Scientist: The target is a bacterial putative transcriptional regulator, a PhoB-like protein.

Target sequence: MAKKFITSDLISKIEKLTKQRMSEQPVVSLDQFRDAHKKMNPQHILVIEDDETQRLSLKRILEAEGYTTLLAADSAELTAILDEERDVHLILMDIGLPWINGFELAEMMKQHPDLRKLPLVFLSAQAEPEDFARAREVGAADYIKKPFDIEKLKQVVADLLSQPK

Starting minibinder sequence: MTAEERRERREYKRLQERGGQLHLLAFFYAGNNKALRKEADRIFKAFLREFKAERDPRRQRRIARRYDRRFDRLERKIARAIAA

Colleague: All the structures and binding effects we discuss are inferred by computation, not measured.

Scientist: The first trial is Phe28→Tyr, in the binder's first helix. What does it do?

Colleague: Phe28 rests against the target's Leu82, Met108, Met109, His112 and Leu115. With tyrosine, predicted affinity is far lower, so the starting design stays. No reliable binding pose emerges, perhaps because the added hydroxyl is costly to bury in this mostly nonpolar patch.

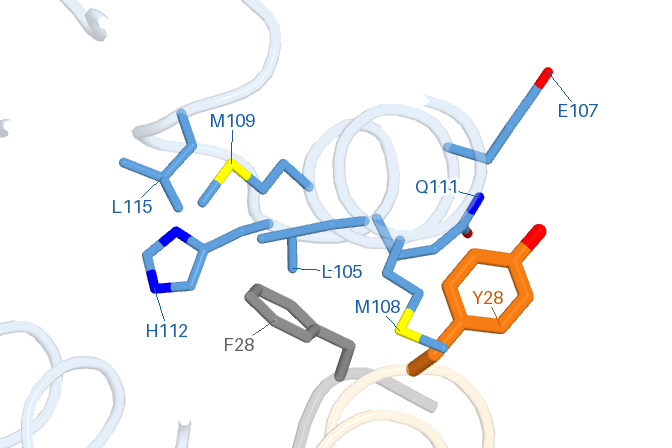
Phe28→Tyr, with the old side chain in gray, the new one in orange, and target residues including Met108, Met109 and His112 in blue. In every panel, a dashed line is a polar contact in that particular model; only those that persist from model to model count as bonds in the text.

Scientist: What about Glu8→Asn with Phe27→Tyr, in the same helix?

Colleague: Glu8 has no lasting target contact, while Phe27 lies against the target's Thr79, Leu82 and Asp83. The pair is expected to enhance affinity, and both substitutions carry forward. Tyr27 keeps the packing and adds a hydrogen bond to Asp83. That is a plausible cause, though neither substitution is tested alone.

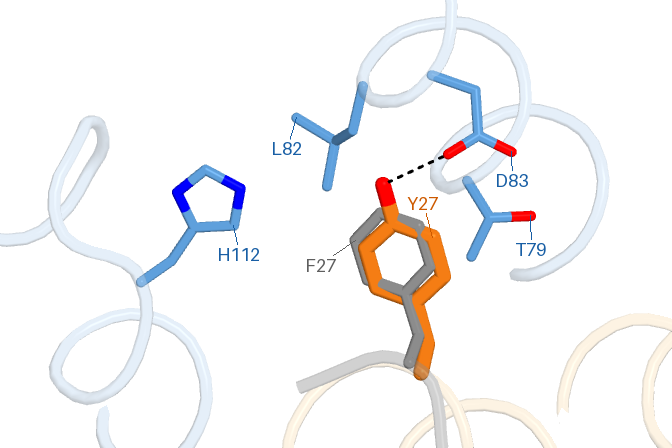
Phe27→Tyr beside target Thr79, Leu82, Asp83 and His112.

Scientist: How does Tyr27→Lys compare with the best design so far?

Colleague: It removes the ring that touches target Thr79 and Leu82, and the hydroxyl that bonds to Asp83. Predicted affinity is much lower, so tyrosine stays. The binder cannot be placed with confidence, suggesting that a possible attraction to Asp83 does not replace the ring's packing.

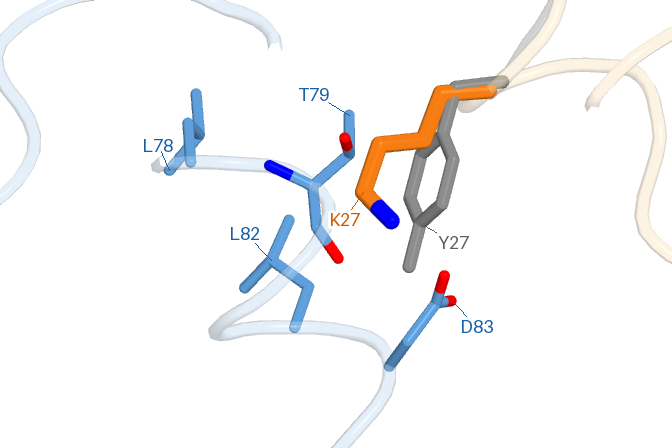
Tyr27→Lys with target Leu78, Thr79, Leu82 and Asp83.

Scientist: And Glu17→Gln together with Tyr27→Leu?

Colleague: Glu17, in the first helix, only grazes target Pro98 and Trp99, whereas Tyr27 sits against Thr79, Leu82 and Asp83. This combination is expected to reduce affinity greatly and is dropped. There is no dependable pose. Losing the ring and its hydrogen bond seems the likelier cause, but the effects are not separated.

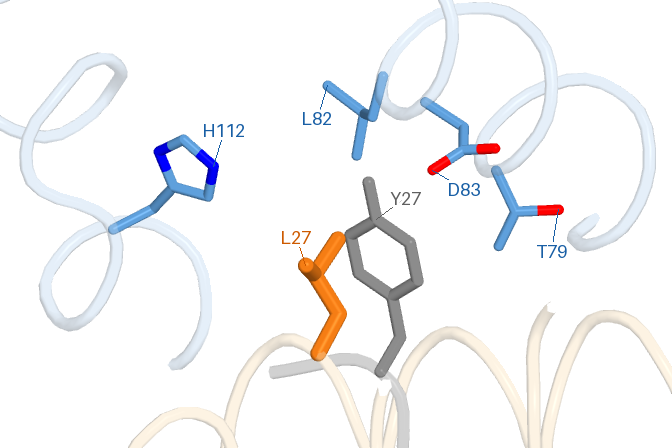
Tyr27→Leu near target Thr79, Leu82, Asp83 and His112.

Scientist: What happens with Leu24→His?

Colleague: Leu24, also in the first helix, nestles among the target's Ser75, Trp99, Ile100 and Met108. Predicted affinity is far lower with histidine, so leucine remains. The modelled complex becomes uncertain, and a polar ring probably suits these largely greasy neighbours poorly.

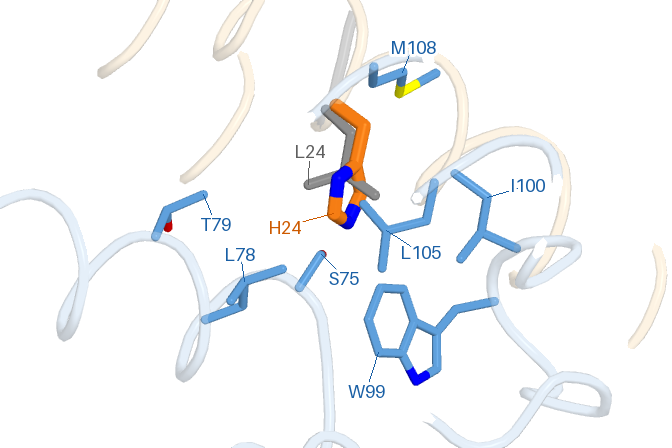
Leu24→His among target residues including Ser75, Trp99, Ile100 and Met108.

Scientist: On either side of that leucine, what do His23→Thr and Leu25→Val do?

Colleague: His23 hydrogen-bonds to target Ser75 and touches both it and Ala76, while Leu25 leans on target Met108. Predicted affinity is essentially unchanged, and the pair is not adopted. Thr23 touches Ser75 without the hydrogen bond, and Val25 only brushes Met108. Binder Tyr27 loses its packing against target Asp83, but binder Leu24 reaches target Leu105, which may offset the losses.

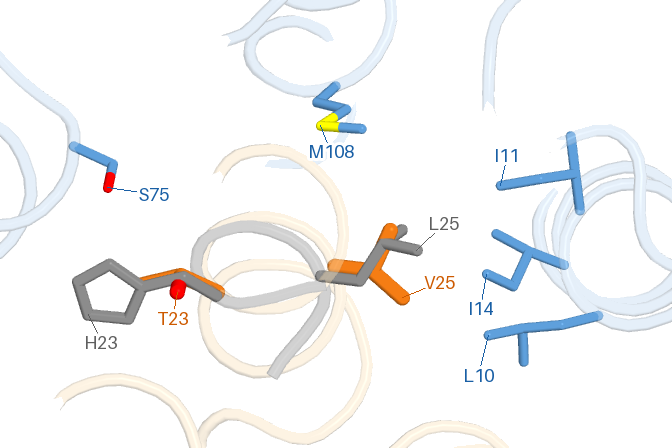
His23→Thr and Leu25→Val with target residues including Ser75 and Met108.

Scientist: How do Tyr27→Glu and Lys45→Glu fare?

Colleague: Tyr27 engages target Thr79, Leu82 and Asp83, and Lys45, in the binder's second helix, just reaches target Ala76. Together the substitutions are expected to reduce affinity sharply, and neither is kept. No convincing pose is found. Glutamate at 27 would give up the ring and could repel Asp83, although the charge reversal at 45 may contribute.

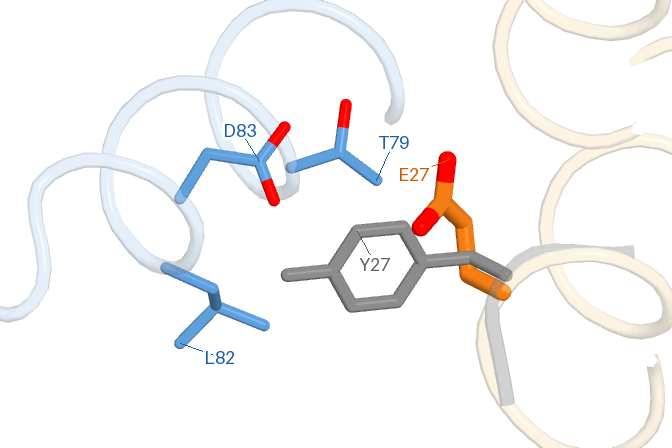
Tyr27→Glu beside target Thr79, Leu82 and Asp83.

Scientist: What if the adjacent rings change together, as Tyr27→Val and Phe28→Ile?

Colleague: Those rings span two target helices, from Thr79, Leu82 and Asp83 across to Met108 and Met109. Predicted affinity is much lower, so both rings stay. The binder's placement is unresolved. These smaller, beta-branched side chains probably cover less of the surface, and they may sit less comfortably in a helix.

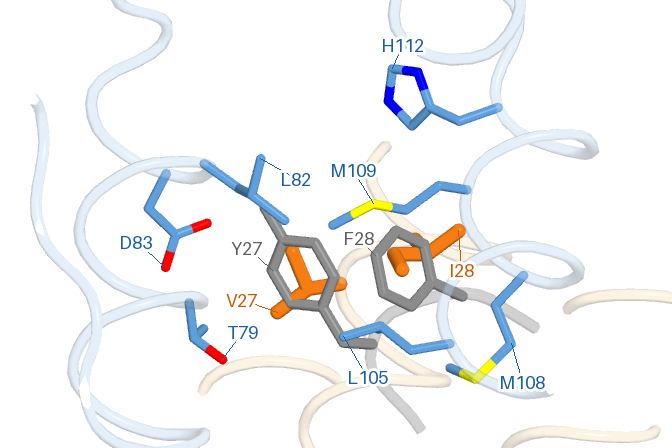
Tyr27→Val and Phe28→Ile with target residues including Leu82, Asp83 and Met108.

Scientist: What comes of Gln21→Asn with Lys45→Trp?

Colleague: Gln21, in the first helix, touches target Ile100 and hydrogen-bonds to Glu104, while Lys45 skims target Ala76. Predicted affinity is lower, and the pair is set aside. Asn21 keeps the Glu104 bond and forms a backbone-to-backbone hydrogen bond with target Trp99, and Trp45 meets target Asp74. However, Asn21 leaves Ile100, and binder His23 leaves Ala76. The lost packing may outweigh the new contacts.

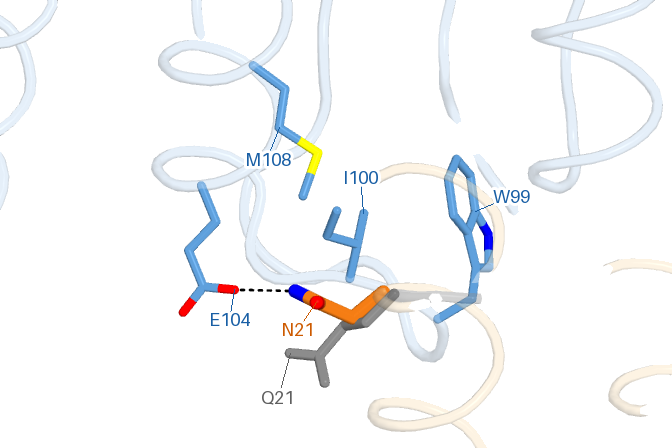
Gln21→Asn near target Trp99, Ile100, Glu104 and Met108.

Scientist: And Gln21→Phe with Leu24→Phe?

Colleague: Gln21 contacts target Ile100 and Glu104, and Leu24 lies among target Ser75, Trp99, Ile100 and Met108. The pair is expected to reduce affinity greatly, so it is discarded. Phe24 adds contacts with target Leu78, Thr79 and Leu105. Phe21 touches Glu104 and Met108 but loses the hydrogen bond, and binder His23 loses its Ser75 bond and its contact with target Ala76. The extra bulk may disturb the surrounding fit, so touching more residues need not help.

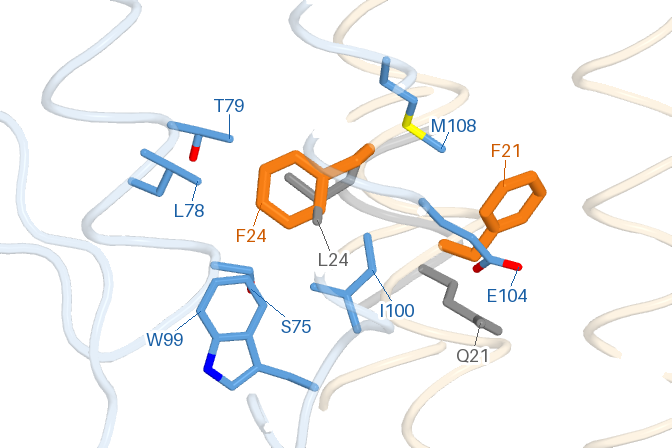
Gln21→Phe and Leu24→Phe with target residues including Ser75, Trp99, Glu104 and Met108.

Scientist: What does Phe28→Trp do by itself?

Colleague: Phe28 occupies the patch formed by target Leu82, Met108, Met109, His112 and Leu115. With tryptophan, predicted affinity is far lower, and phenylalanine is retained. No trustworthy pose results. Taken with the tyrosine trial, this suggests a site with little tolerance for a larger or more polar ring.

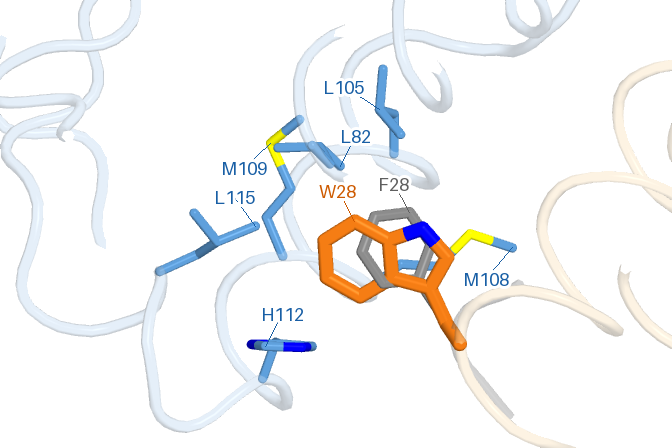
Phe28→Trp among target residues including Leu82, Met108, Met109 and Leu115.

Scientist: How about Gln16→Val with Phe28→Asp?

Colleague: Gln16, in the first helix, rests on target Pro98, and Phe28 sits in that same nonpolar patch. These substitutions are expected to reduce affinity severely and are left behind. The bound arrangement is uncertain. Burying a short, charged side chain among leucines and methionines is probably costly, though Val16 could share the blame.

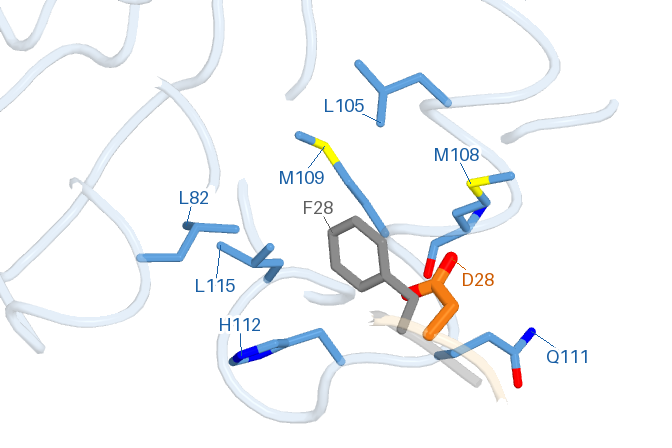
Phe28→Asp with target residues including Leu82, Met108 and His112.

Scientist: What is the result of Tyr27→Leu with Phe28→Val?

Colleague: Both original rings touch target Leu82, with Tyr27 extending to target Asp83 and Phe28 to target Met108 and its neighbours. Predicted affinity is much lower, leaving the best design so far unchanged. There is no clear pose to inspect, but hydrophobic character alone seems insufficient without the rings' size and shape.

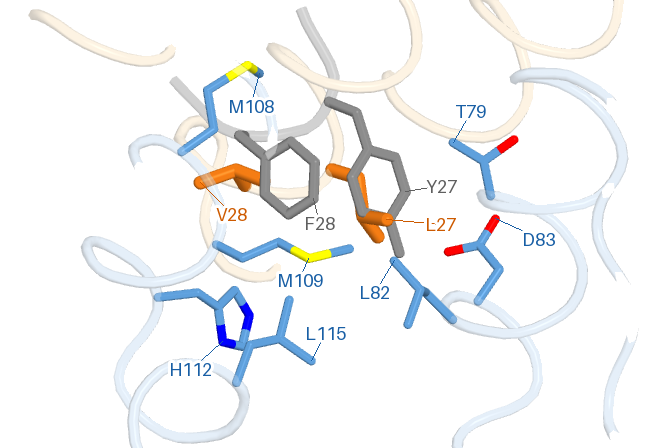
Tyr27→Leu and Phe28→Val near target residues including Thr79, Leu82 and Met108.

Scientist: And Tyr27→Val alone?

Colleague: This replaces the side chain lying along target Thr79, Leu82 and Asp83 while leaving binder Phe28 intact. It is expected to reduce affinity greatly and is not kept. Again no reliable pose appears. This substitution is therefore damaging even without the Phe28→Ile that accompanied it earlier, probably because valine offers neither the reach nor the hydroxyl.

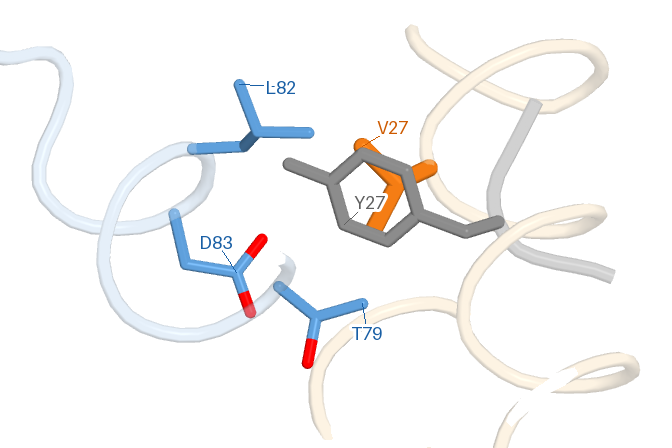
Tyr27→Val beside target Thr79, Leu82 and Asp83.

Scientist: What about Leu48→Ile, in the binder's second helix?

Colleague: Leu48 makes no consistent contact with the target. Predicted affinity is higher with isoleucine, which joins Asn8 and Tyr27 in the best design so far. Ile48 has no persistent target contact either, so the contacts do not explain the gain.

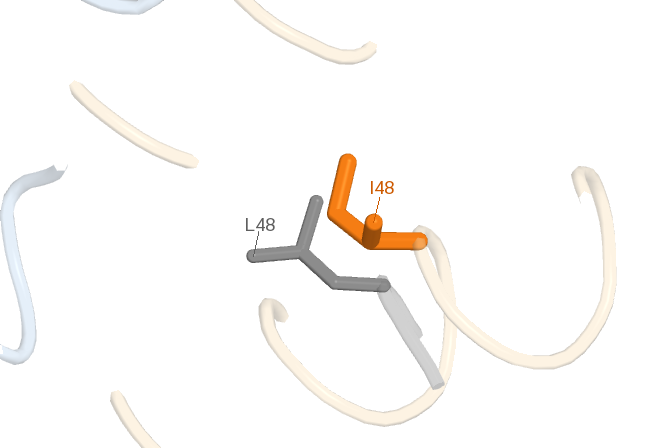
Leu48→Ile, with no target residue near enough to be drawn.

Scientist: On that design, what does Tyr27→Asp do?

Colleague: Tyr27 still packs against target Thr79, Leu82 and Asp83 and hydrogen-bonds to the last. Aspartate is expected to reduce affinity sharply, so tyrosine stays. The binder has no well-defined placement. Loss of the ring is the likely common problem with nonaromatic residues here, and repulsion from Asp83 may add to it.

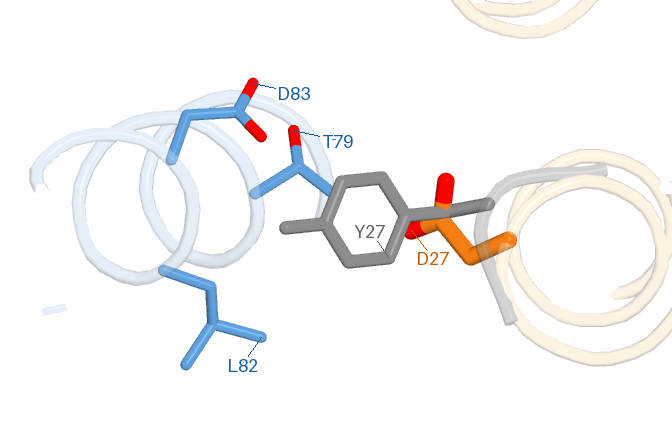
Tyr27→Asp with target Thr79, Leu82 and Asp83.

Scientist: How do Arg37→Glu and Phe44→Arg, both in the second helix, turn out?

Colleague: Arg37 forms a salt bridge with target Asp83, while Phe44 lightly brushes target Ser75 and Trp99. Predicted affinity is far higher, and both substitutions are kept. Arg44 hydrogen-bonds to Ser75, binder Lys34 takes over the salt bridge to Asp83, and binder Glu17 gains contact with target Ile100. Glu37 puts a like charge near Asp83, which is normally unfavorable. The new contacts may outweigh that, but neither substitution can be credited alone.

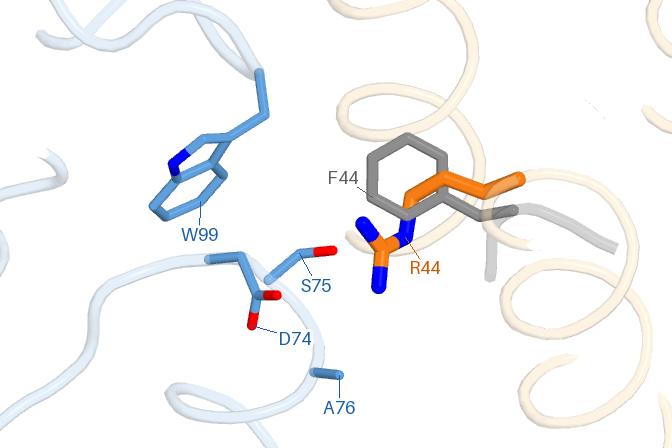
Phe44→Arg near target Asp74, Ser75, Ala76 and Trp99.

Scientist: Which design is best overall?

Colleague: The one carrying Glu8→Asn, Phe27→Tyr, Arg37→Glu, Phe44→Arg and Leu48→Ile. Its interface is modelled with confidence, and its predicted affinity is far higher than the starting design's.

Final sequence: MTAEERRNRREYKRLQERGGQLHLLAYFYAGNNKALEKEADRIRKAFIREFKAERDPRRQRRIARRYDRRFDRLERKIARAIAA

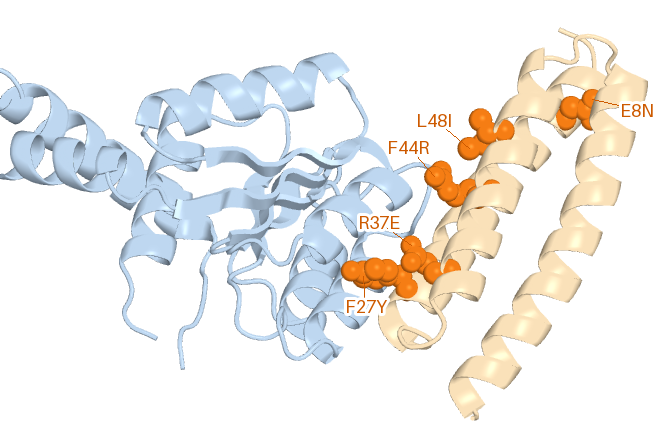
The whole final complex, with the target in pale blue, the binder in pale orange, and side chains that differ from the start as orange spheres.

Scientist: So what does this target want from a binder?

Colleague: The predictions favor a closely fitted hydrophobic face on the binder's first helix: leucine at 24 against target Trp99, Ile100 and Met108, tyrosine at 27 along Thr79 and Leu82 with its hydroxyl at Asp83, and phenylalanine at 28 among Leu82, Met108 and Leu115. Around it, the favored design has polar partners, with binder Gln21 at target Glu104, His23 and Arg44 at target Ser75, and Lys34 at target Asp83. Binder positions 23 and 25 appear more tolerant, accepting threonine and valine together.

The predictions argue against charged or aliphatic residues at 27, tyrosine or tryptophan at 28, and histidine at 24. Smaller residues at 28 and phenylalanines at 21 and 24 also look unfavorable, though that evidence comes only from paired substitutions.